Mutations at the interface of a nanobody with a Dabb family protein

The starting design was a nanobody of 122 residues, modelled against a helix and a neighboring strand of a Dabb family protein from an unclassified Oceanispirochaeta. All structures and binding effects described here were computed, and none was observed experimentally.

Target sequence: MVRHIVLFSFNYPLDSNEVQELNSNFDKLPSLIPEVVKYAAGSNMSPENLEKGYQMCYVLDFKDAKDRDTYLVHPHHKAFVESAKPVLKDVLVFDFVPGEV

Starting nanobody: QVQLVESGGGLVQAGGSLRLSCAASGSDFSILYAGWYRQAPGKQRELVAVIDNNGAADYADSVEGRSTISSDNAKNTVYLQLSSLKPEDTAVYYCNAVVRFLRRPGAKEGYWGQGTQVTVSS

Co-folded model of the target and the binder:
């Protein structure tokens, strides 16, 4: 399993129409791209003030790295990226393989 | 925890119809976006239809004109009506949904069902 973690910082307030539309489009990807086996997303609730300006976190799980690569080049993902560019101030991506039991 | 349970599959003769249901069990959420996929033996899983929380739907070319996706948001249930069924429609049909939690409106999760078999005989 590959876990794909995405953090976004926006050029607009979190409650703006621009960010709400971006999140609506992101929330469709797990249904439009079957390689996504798990999805979770949410806004920061940490009290430590260490988020460094990142406001939303999205976590996607894939069966393997091949399926993660298929997601990254998928036409729906590419369309999302193009629509998101003017809204995004910064992006952090971190992929890892969760521990196996 | 949210679980998606598909039902309504079975054996049907060509030209027939089936209505598939995807019930989202659990509490304190609403469905934002949902879809139906199918996977035939030896093939990749393919999109059949998707619907958003305003009822806007989109369909794969292979089922356009022969399928209708709908939702009952009060029951957290998504339906797929299949008509004019062909042997090529034989597959396991899977439901997917992204939900928003009502008590944590920034929190969203995506789920898959376990699938329901549709078999179309000639």
């Amino acid at each position: 399993m590959v876990r794909h973690i995405v953090l976004f910082s926006f050029n607009y307030p979190l409650d703006s129409n621009e960010v709400q539309e971006l999140n609506s489009n992101f929330d469709k990807l797990p249904s439009l791209i079957p390689e996504v086996v798990k999805y979770a997303a949410g806004s920061n609730m940490s009290p430590e003030n260490l988020e460094k300006g990142y406001q939303m976190c999205y976590v996607l799980d894939f069966k393997d790295a091949k399926d993660r690569d298929t997601y990254l080049v998928h036409p729906h993902h590419k369309a999302f990226v193009e629509s998101a560019k003017p809204v995004l101030k910064d992006v952090l991506v971190f992929d890892f393989v969760p521990g196996e039991v | 925890q949210v679980q998606l349970v598909e039902s309504g599959g079975g054996l049907v003769q060509a030209g027939g119809s089936l209505r598939l249901s995807c019930a989202a069990s659990g509490s304190d959420f609403s469905i934002l976006y949902a879809g139906w996929y199918r996977q035939a033996p030896g093939k990749q899983r393919e999109l059949v239809a998707v619907i958003d929380n305003n009822g806007a739907a989109d369909y794969a070319d292979s089922v356009e004109g022969r399928s209708t996706i709908s939702s009952d948001n009060a029951k957290n249930t998504v339906y797929l009506q299949l008509s004019s069924l062909k042997p090529e429609d034989t597959a396991v049909y899977y439901c997917n949904a992204v939900v928003r939690f009502l008590r944590r409106p920034g929190a969203k999760e995506g789920y898959w069902g376990q699938g329901t078999q549709v078999t179309v005989s000639s």

Residues are numbered sequentially along each chain, without an antibody numbering scheme. The binder's CDR3 ran along the target strand, with Lys108 and Gly110 bonding backbone to backbone with Ala41 and Tyr39. Binder residues Tyr33, Tyr37, Val50 and Asn96 gathered around target Ser31 and Leu32 on the helix, while framework Arg45 and Trp112 rested on the target's loop residue Pro34. Each trial mutated the template, meaning the best design so far, and was compared with it.

1. The first trial put proline in place of Val98, a CDR3 residue that packed on target Asp27, Pro30 and Tyr39. The mutation was strongly disfavored by the calculation, and no reliable pose emerged. Proline lacks an amide hydrogen and restricts the backbone, so it may have distorted the base of the loop.

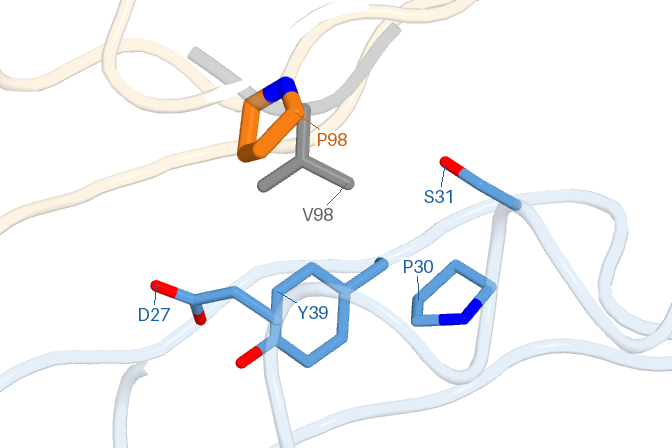
Proline (new side chain, orange) in place of binder Val98 (old side chain, gray), with target Asp27, Pro30, Ser31 and Tyr39 in blue. These views use one predicted model apiece and draw its polar contacts as dashes; the text counts only contacts that most of the models share.

2. Leucine in place of Tyr33 was combined with glutamine in place of Gly106. The CDR1 tyrosine had lain on target Lys28, Ser31 and Leu32, while the CDR3 glycine grazed Ala41, Gly42, Ser43 and Met56. The pair was predicted to impair binding severely. The complex could not be modelled with confidence, and neither mutation could be singled out.

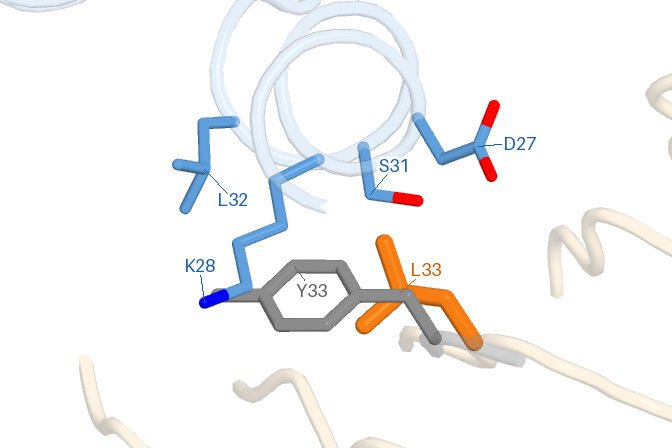
Leucine in place of binder Tyr33, with target Asp27, Lys28, Ser31 and Leu32.

3. Arginine in place of Val98 altered the contact with target Asp27, Pro30 and Tyr39. The calculation disfavored it heavily and gave no dependable pose. Although arginine could in principle pair with Asp27, a long charged chain probably suited this compact, largely nonpolar site poorly.

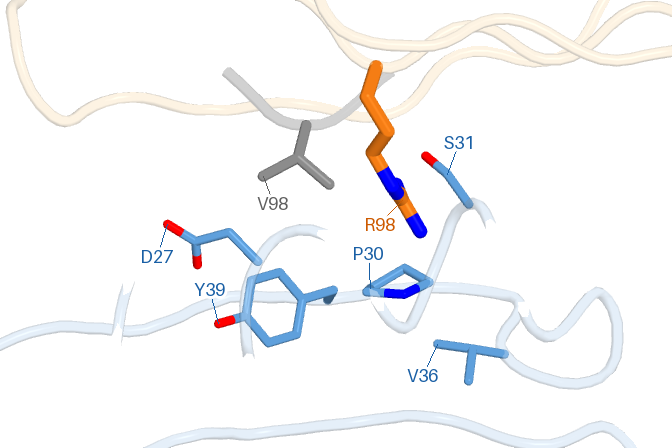
Arginine in place of binder Val98, with target Asp27, Pro30, Ser31, Tyr39 and nearby Val36.

4. In CDR3, tyrosine was tried in place of Glu109, which packed on target Ala40. Binding was predicted to be impaired. The tyrosine still rested on Ala40, so the contacts did not explain the difference.

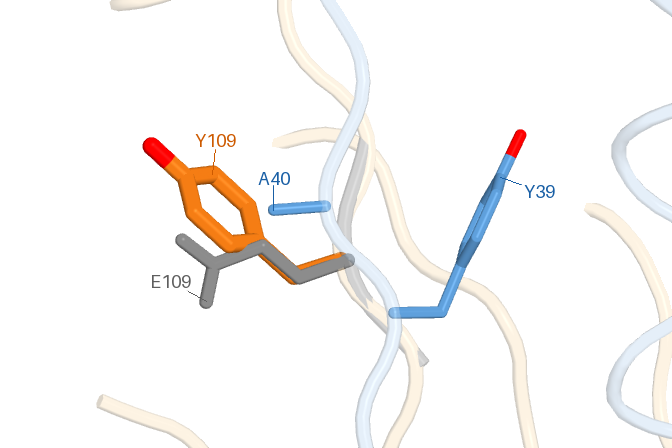
Tyrosine in place of binder Glu109, with target Tyr39 and Ala40.

5. This trial combined tyrosine in place of the binder's Leu32, a CDR1 residue that only brushed target Asp27, with phenylalanine in place of Val98, which met Asp27, Pro30 and Tyr39. Together they were strongly disfavored by the calculation, leaving the pose uncertain. Crowding at position 98 was plausible, but the tyrosine may also have contributed.

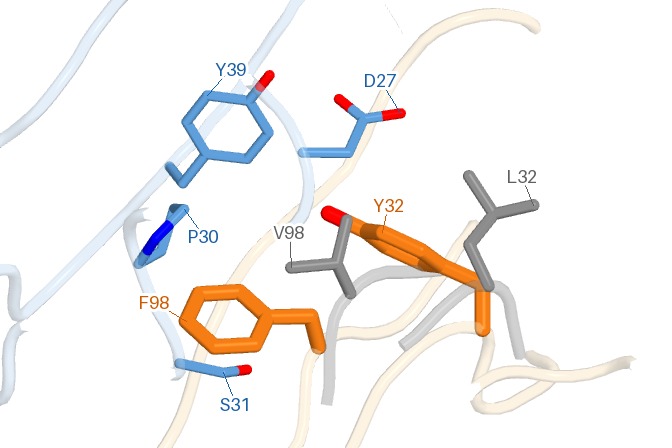
Phenylalanine in place of binder Val98 and tyrosine in place of binder Leu32, with target Asp27, Pro30, Ser31 and Tyr39.

6. Isoleucine in place of binder Leu32, at the fringe of target Asp27, accompanied asparagine in place of Gly110, whose backbone bonded to target Tyr39. Predicted binding was essentially unchanged, and the template was retained. Ile32 packed on Asp27, while Asn110 kept the backbone bond, packed on Lys38 and Tyr39, and added a hydrogen bond to the Tyr39 backbone. Binder Trp112 gained a bond to the target's Val37 backbone, but binder Tyr37 and Asn96 loosened their hold on the helix, so gains and losses may have cancelled.

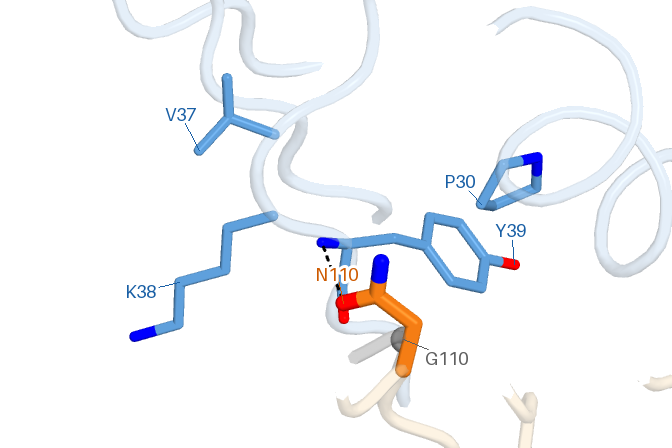
Asparagine in place of binder Gly110, with target Pro30, Val37, Lys38 and Tyr39.

7. Threonine was next tried in place of Glu109, the neighbor of target Ala40. It was predicted to impair binding greatly, and no trustworthy pose was found. Both replacements at this position removed a negative charge, which may have mattered, although the glutamate had shown no salt bridge to the target.

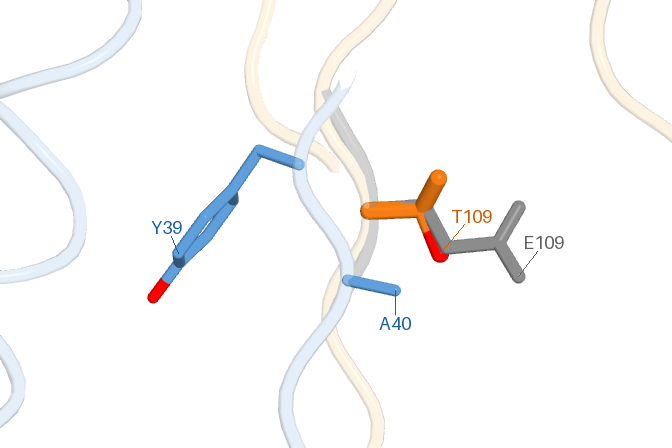
Threonine in place of binder Glu109, with target Tyr39 and Ala40.

8. Threonine in place of Gly106 added a side chain where CDR3 had skimmed target Ala41, Gly42, Ser43 and Met56. The calculation favored this mutation, and it entered the template. Thr106 packed on Ser43 and hydrogen-bonded to both its side chain and its backbone. A short polar residue apparently anchored the loop further along the strand, outweighing the loss of binder Tyr37's packing on target Leu32 and of Asn96's bond to the target Ser31 backbone.

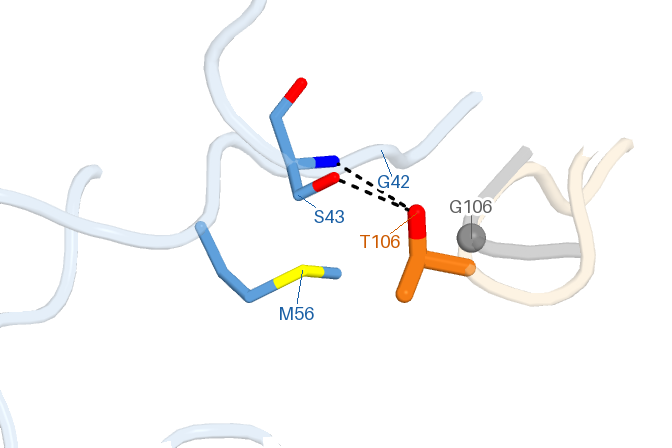
Threonine in place of binder Gly106, with target Gly42, Ser43 and Met56.

9. Tryptophan in place of Tyr33 enlarged the ring lying on target Lys28, Ser31 and Leu32. This was disfavored by the calculation. Trp33 kept only the Lys28 contact, and binder Asn96 stopped packing on Ser31, suggesting that the larger ring could not settle against the helix as tyrosine had.

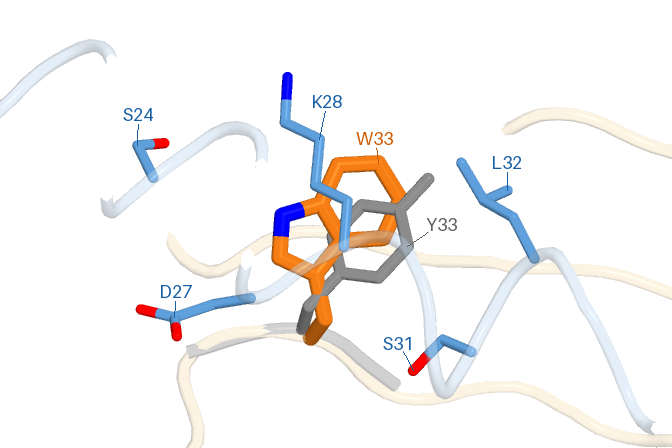
Tryptophan in place of binder Tyr33, with target Ser24, Asp27, Lys28, Ser31 and Leu32.

10. Phenylalanine was introduced in place of Gly110, which had offered only its backbone bond to target Tyr39. It was predicted to improve binding and was carried forward. Phe110 preserved that bond and packed on Pro30, Val36, Val37, Lys38 and Tyr39. The ring probably filled a largely nonpolar space between helix and strand that glycine had left empty.

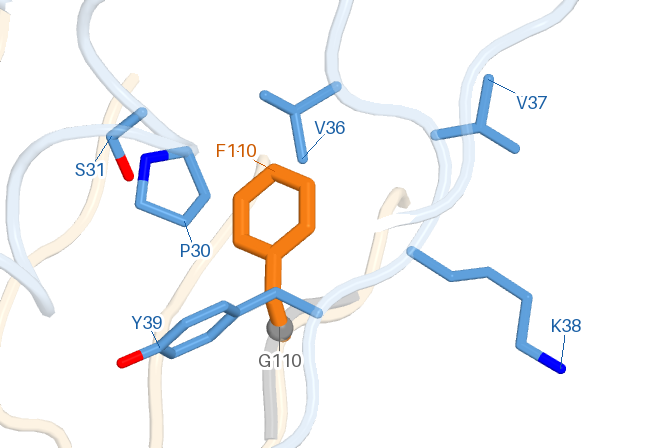
Phenylalanine in place of binder Gly110, with target Pro30, Ser31 and Val36 through Tyr39.

11. Tryptophan then went in place of Phe110, which lay against target Pro30 and Val36 through Tyr39. The calculation strongly disfavored it and could not place the binder reliably. The space that accepted a single ring was presumably too tight for an indole.

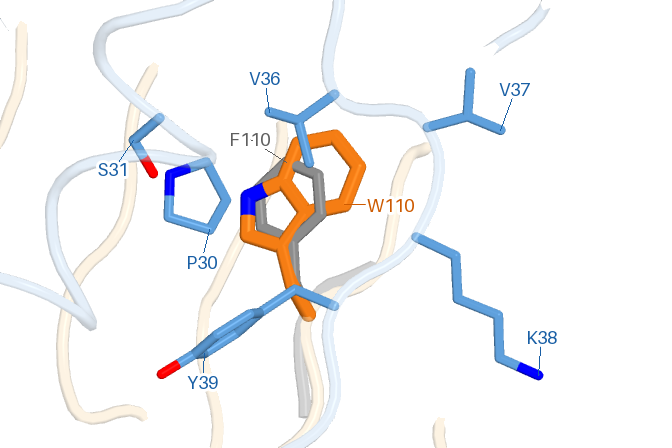
Tryptophan in place of binder Phe110, with target Pro30, Ser31 and Val36 through Tyr39.

12. Glycine in place of Lys108 was paired with leucine in place of Phe110. The lysine had formed a salt bridge with target Asp27 and a backbone bond with Ala41, while the phenylalanine sat between Pro30 and the strand. Binding was predicted to be greatly impaired, with no credible pose. Losing the charge, loosening the backbone or giving up the ring could each have contributed.

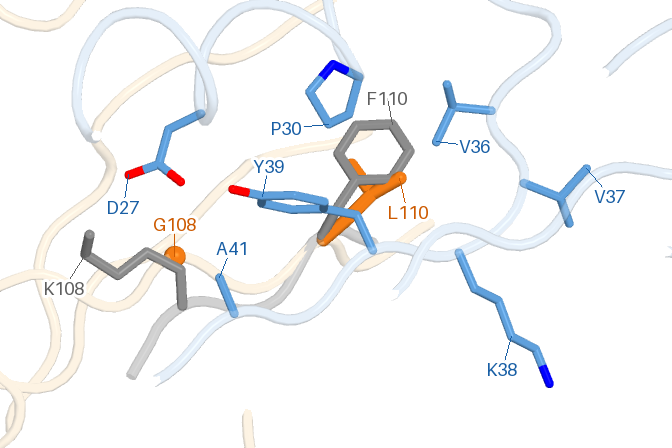
Leucine in place of binder Phe110 and glycine in place of binder Lys108, with target Asp27, Pro30, Val36 through Tyr39, and Ala41.

13. Histidine in place of Val98, beside target Asp27, Pro30 and Tyr39, came with valine in place of Ala107, a CDR3 residue in faint contact with target Ala41 and Gly42. The combination was heavily disfavored by the calculation, and the pose was unresolved. This fitted the earlier sensitivity of position 98, though the valine's share remained unknown.

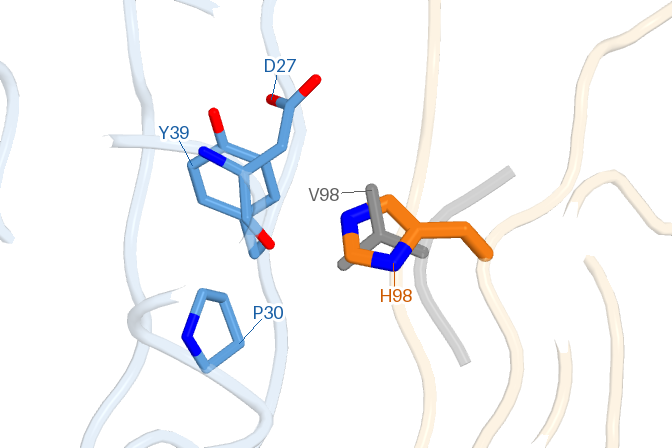
Histidine in place of binder Val98, with target Asp27, Pro30 and Tyr39.

14. Serine in place of Tyr33 was tested with phenylalanine in place of Asn96. The tyrosine had covered target Lys28, Ser31 and Leu32, and the CDR3 asparagine had packed on and hydrogen-bonded to Ser31. These mutations were predicted to impair binding severely, and no convincing complex formed. One removed a broad packing surface and the other a polar partner, so either could have weakened the modelled hold on the helix.

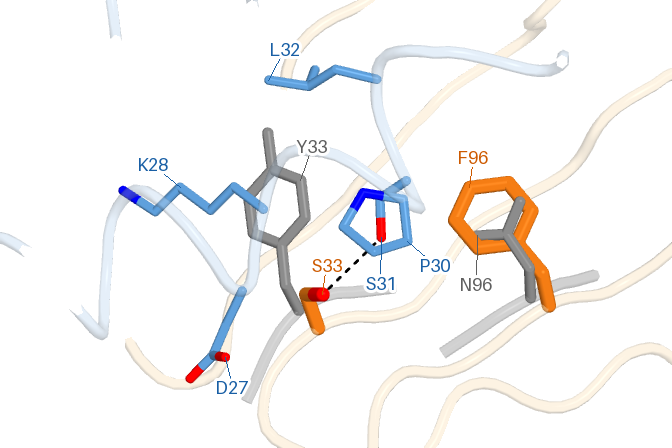
Serine in place of binder Tyr33 and phenylalanine in place of binder Asn96, with target Asp27, Lys28, Pro30, Ser31 and Leu32.

15. Aspartate in place of Asn96, the partner of target Ser31, was combined with arginine in place of Lys108, which held target Asp27 and Ala41. The pair was favored by the calculation, and both joined the template. Asp96 kept the Ser31 contacts, while Arg108 kept the salt bridge and backbone bond and added packing on Asn23, Tyr39 and Ala41. Binder Tyr37 lost its Ser31 bond and Pro34 contact, and Phe110 left target Val36. Arginine's broader reach may explain the gain, but neither mutation was tested alone.

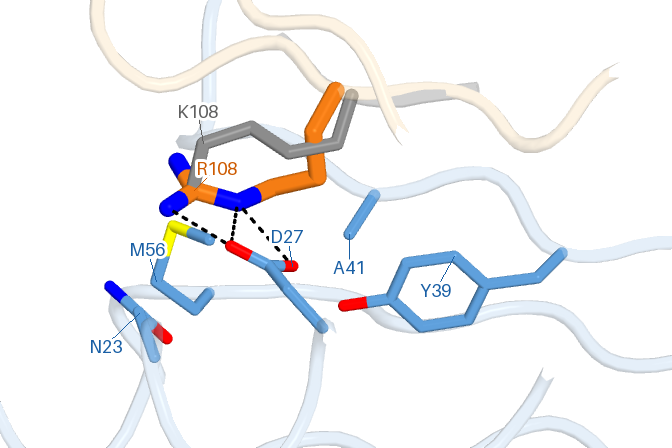
Arginine in place of binder Lys108, with target Asn23, Asp27, Tyr39, Ala41 and Met56.

16. Isoleucine in place of Ala107, which lightly met target Ala41 and Gly42, accompanied tryptophan in place of Arg108, which contacted Asn23, Asp27, Tyr39 and Ala41. The calculation disfavored them strongly and produced no reliable pose. Tryptophan could not supply the salt bridge to Asp27, and either bulky residue might have crowded the strand.

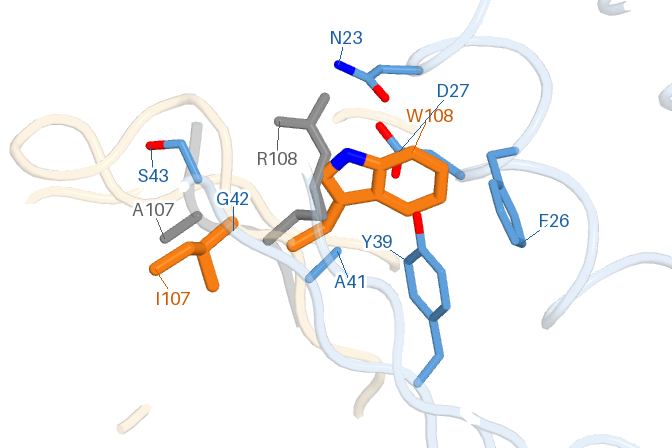
Tryptophan in place of binder Arg108 and isoleucine in place of binder Ala107, overlaid on the template's pose, with target Asn23, Phe26, Asp27, Tyr39 and Ala41 through Ser43.

The best design overall came from trial 15 and carried Asp96, Thr106, Arg108 and Phe110, all in CDR3. It was predicted to bind far better than the starting nanobody, with a confidently modelled interface in which Thr106 also reached target Leu14.

Final nanobody: QVQLVESGGGLVQAGGSLRLSCAASGSDFSILYAGWYRQAPGKQRELVAVIDNNGAADYADSVEGRSTISSDNAKNTVYLQLSSLKPEDTAVYYCDAVVRFLRRPTAREFYWGQGTQVTVSS

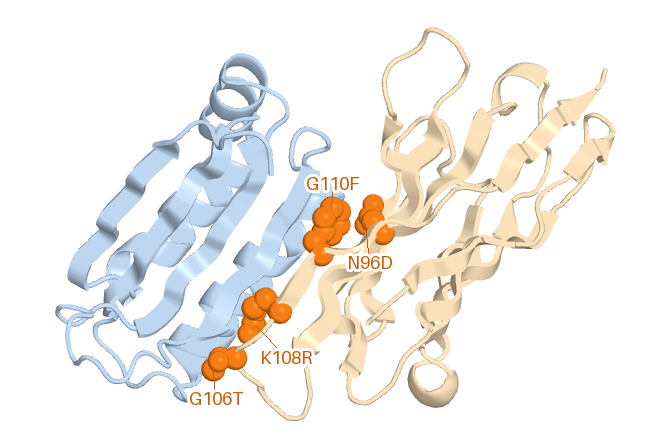
The final complex, with the target in pale blue, the binder in pale orange and side chains that differ from the start as orange spheres.

For this target, the predictions favored a CDR3 that paired its backbone with target Tyr39 and Ala41 and carried side chains fitted to the surrounding surface. These were a short hydroxyl-bearing residue at binder position 106 for target Ser43, a positive residue at 108 for Asp27, and phenylalanine at 110 against Pro30 and Tyr39. On the helix, they favored keeping binder Tyr33 over target Lys28, Ser31 and Leu32, a small hydrogen-bonding residue at 96 for Ser31, and the compact Val98 where helix met strand.

The predictions argued against proline or arginine at 98, tryptophan at 33 or 110, and tyrosine or threonine in place of Glu109. Rings at 96 or 98, smaller residues at 33, larger ones at 107 and loss of the charge at 108 also appeared unfavorable, though only in combination with other mutations.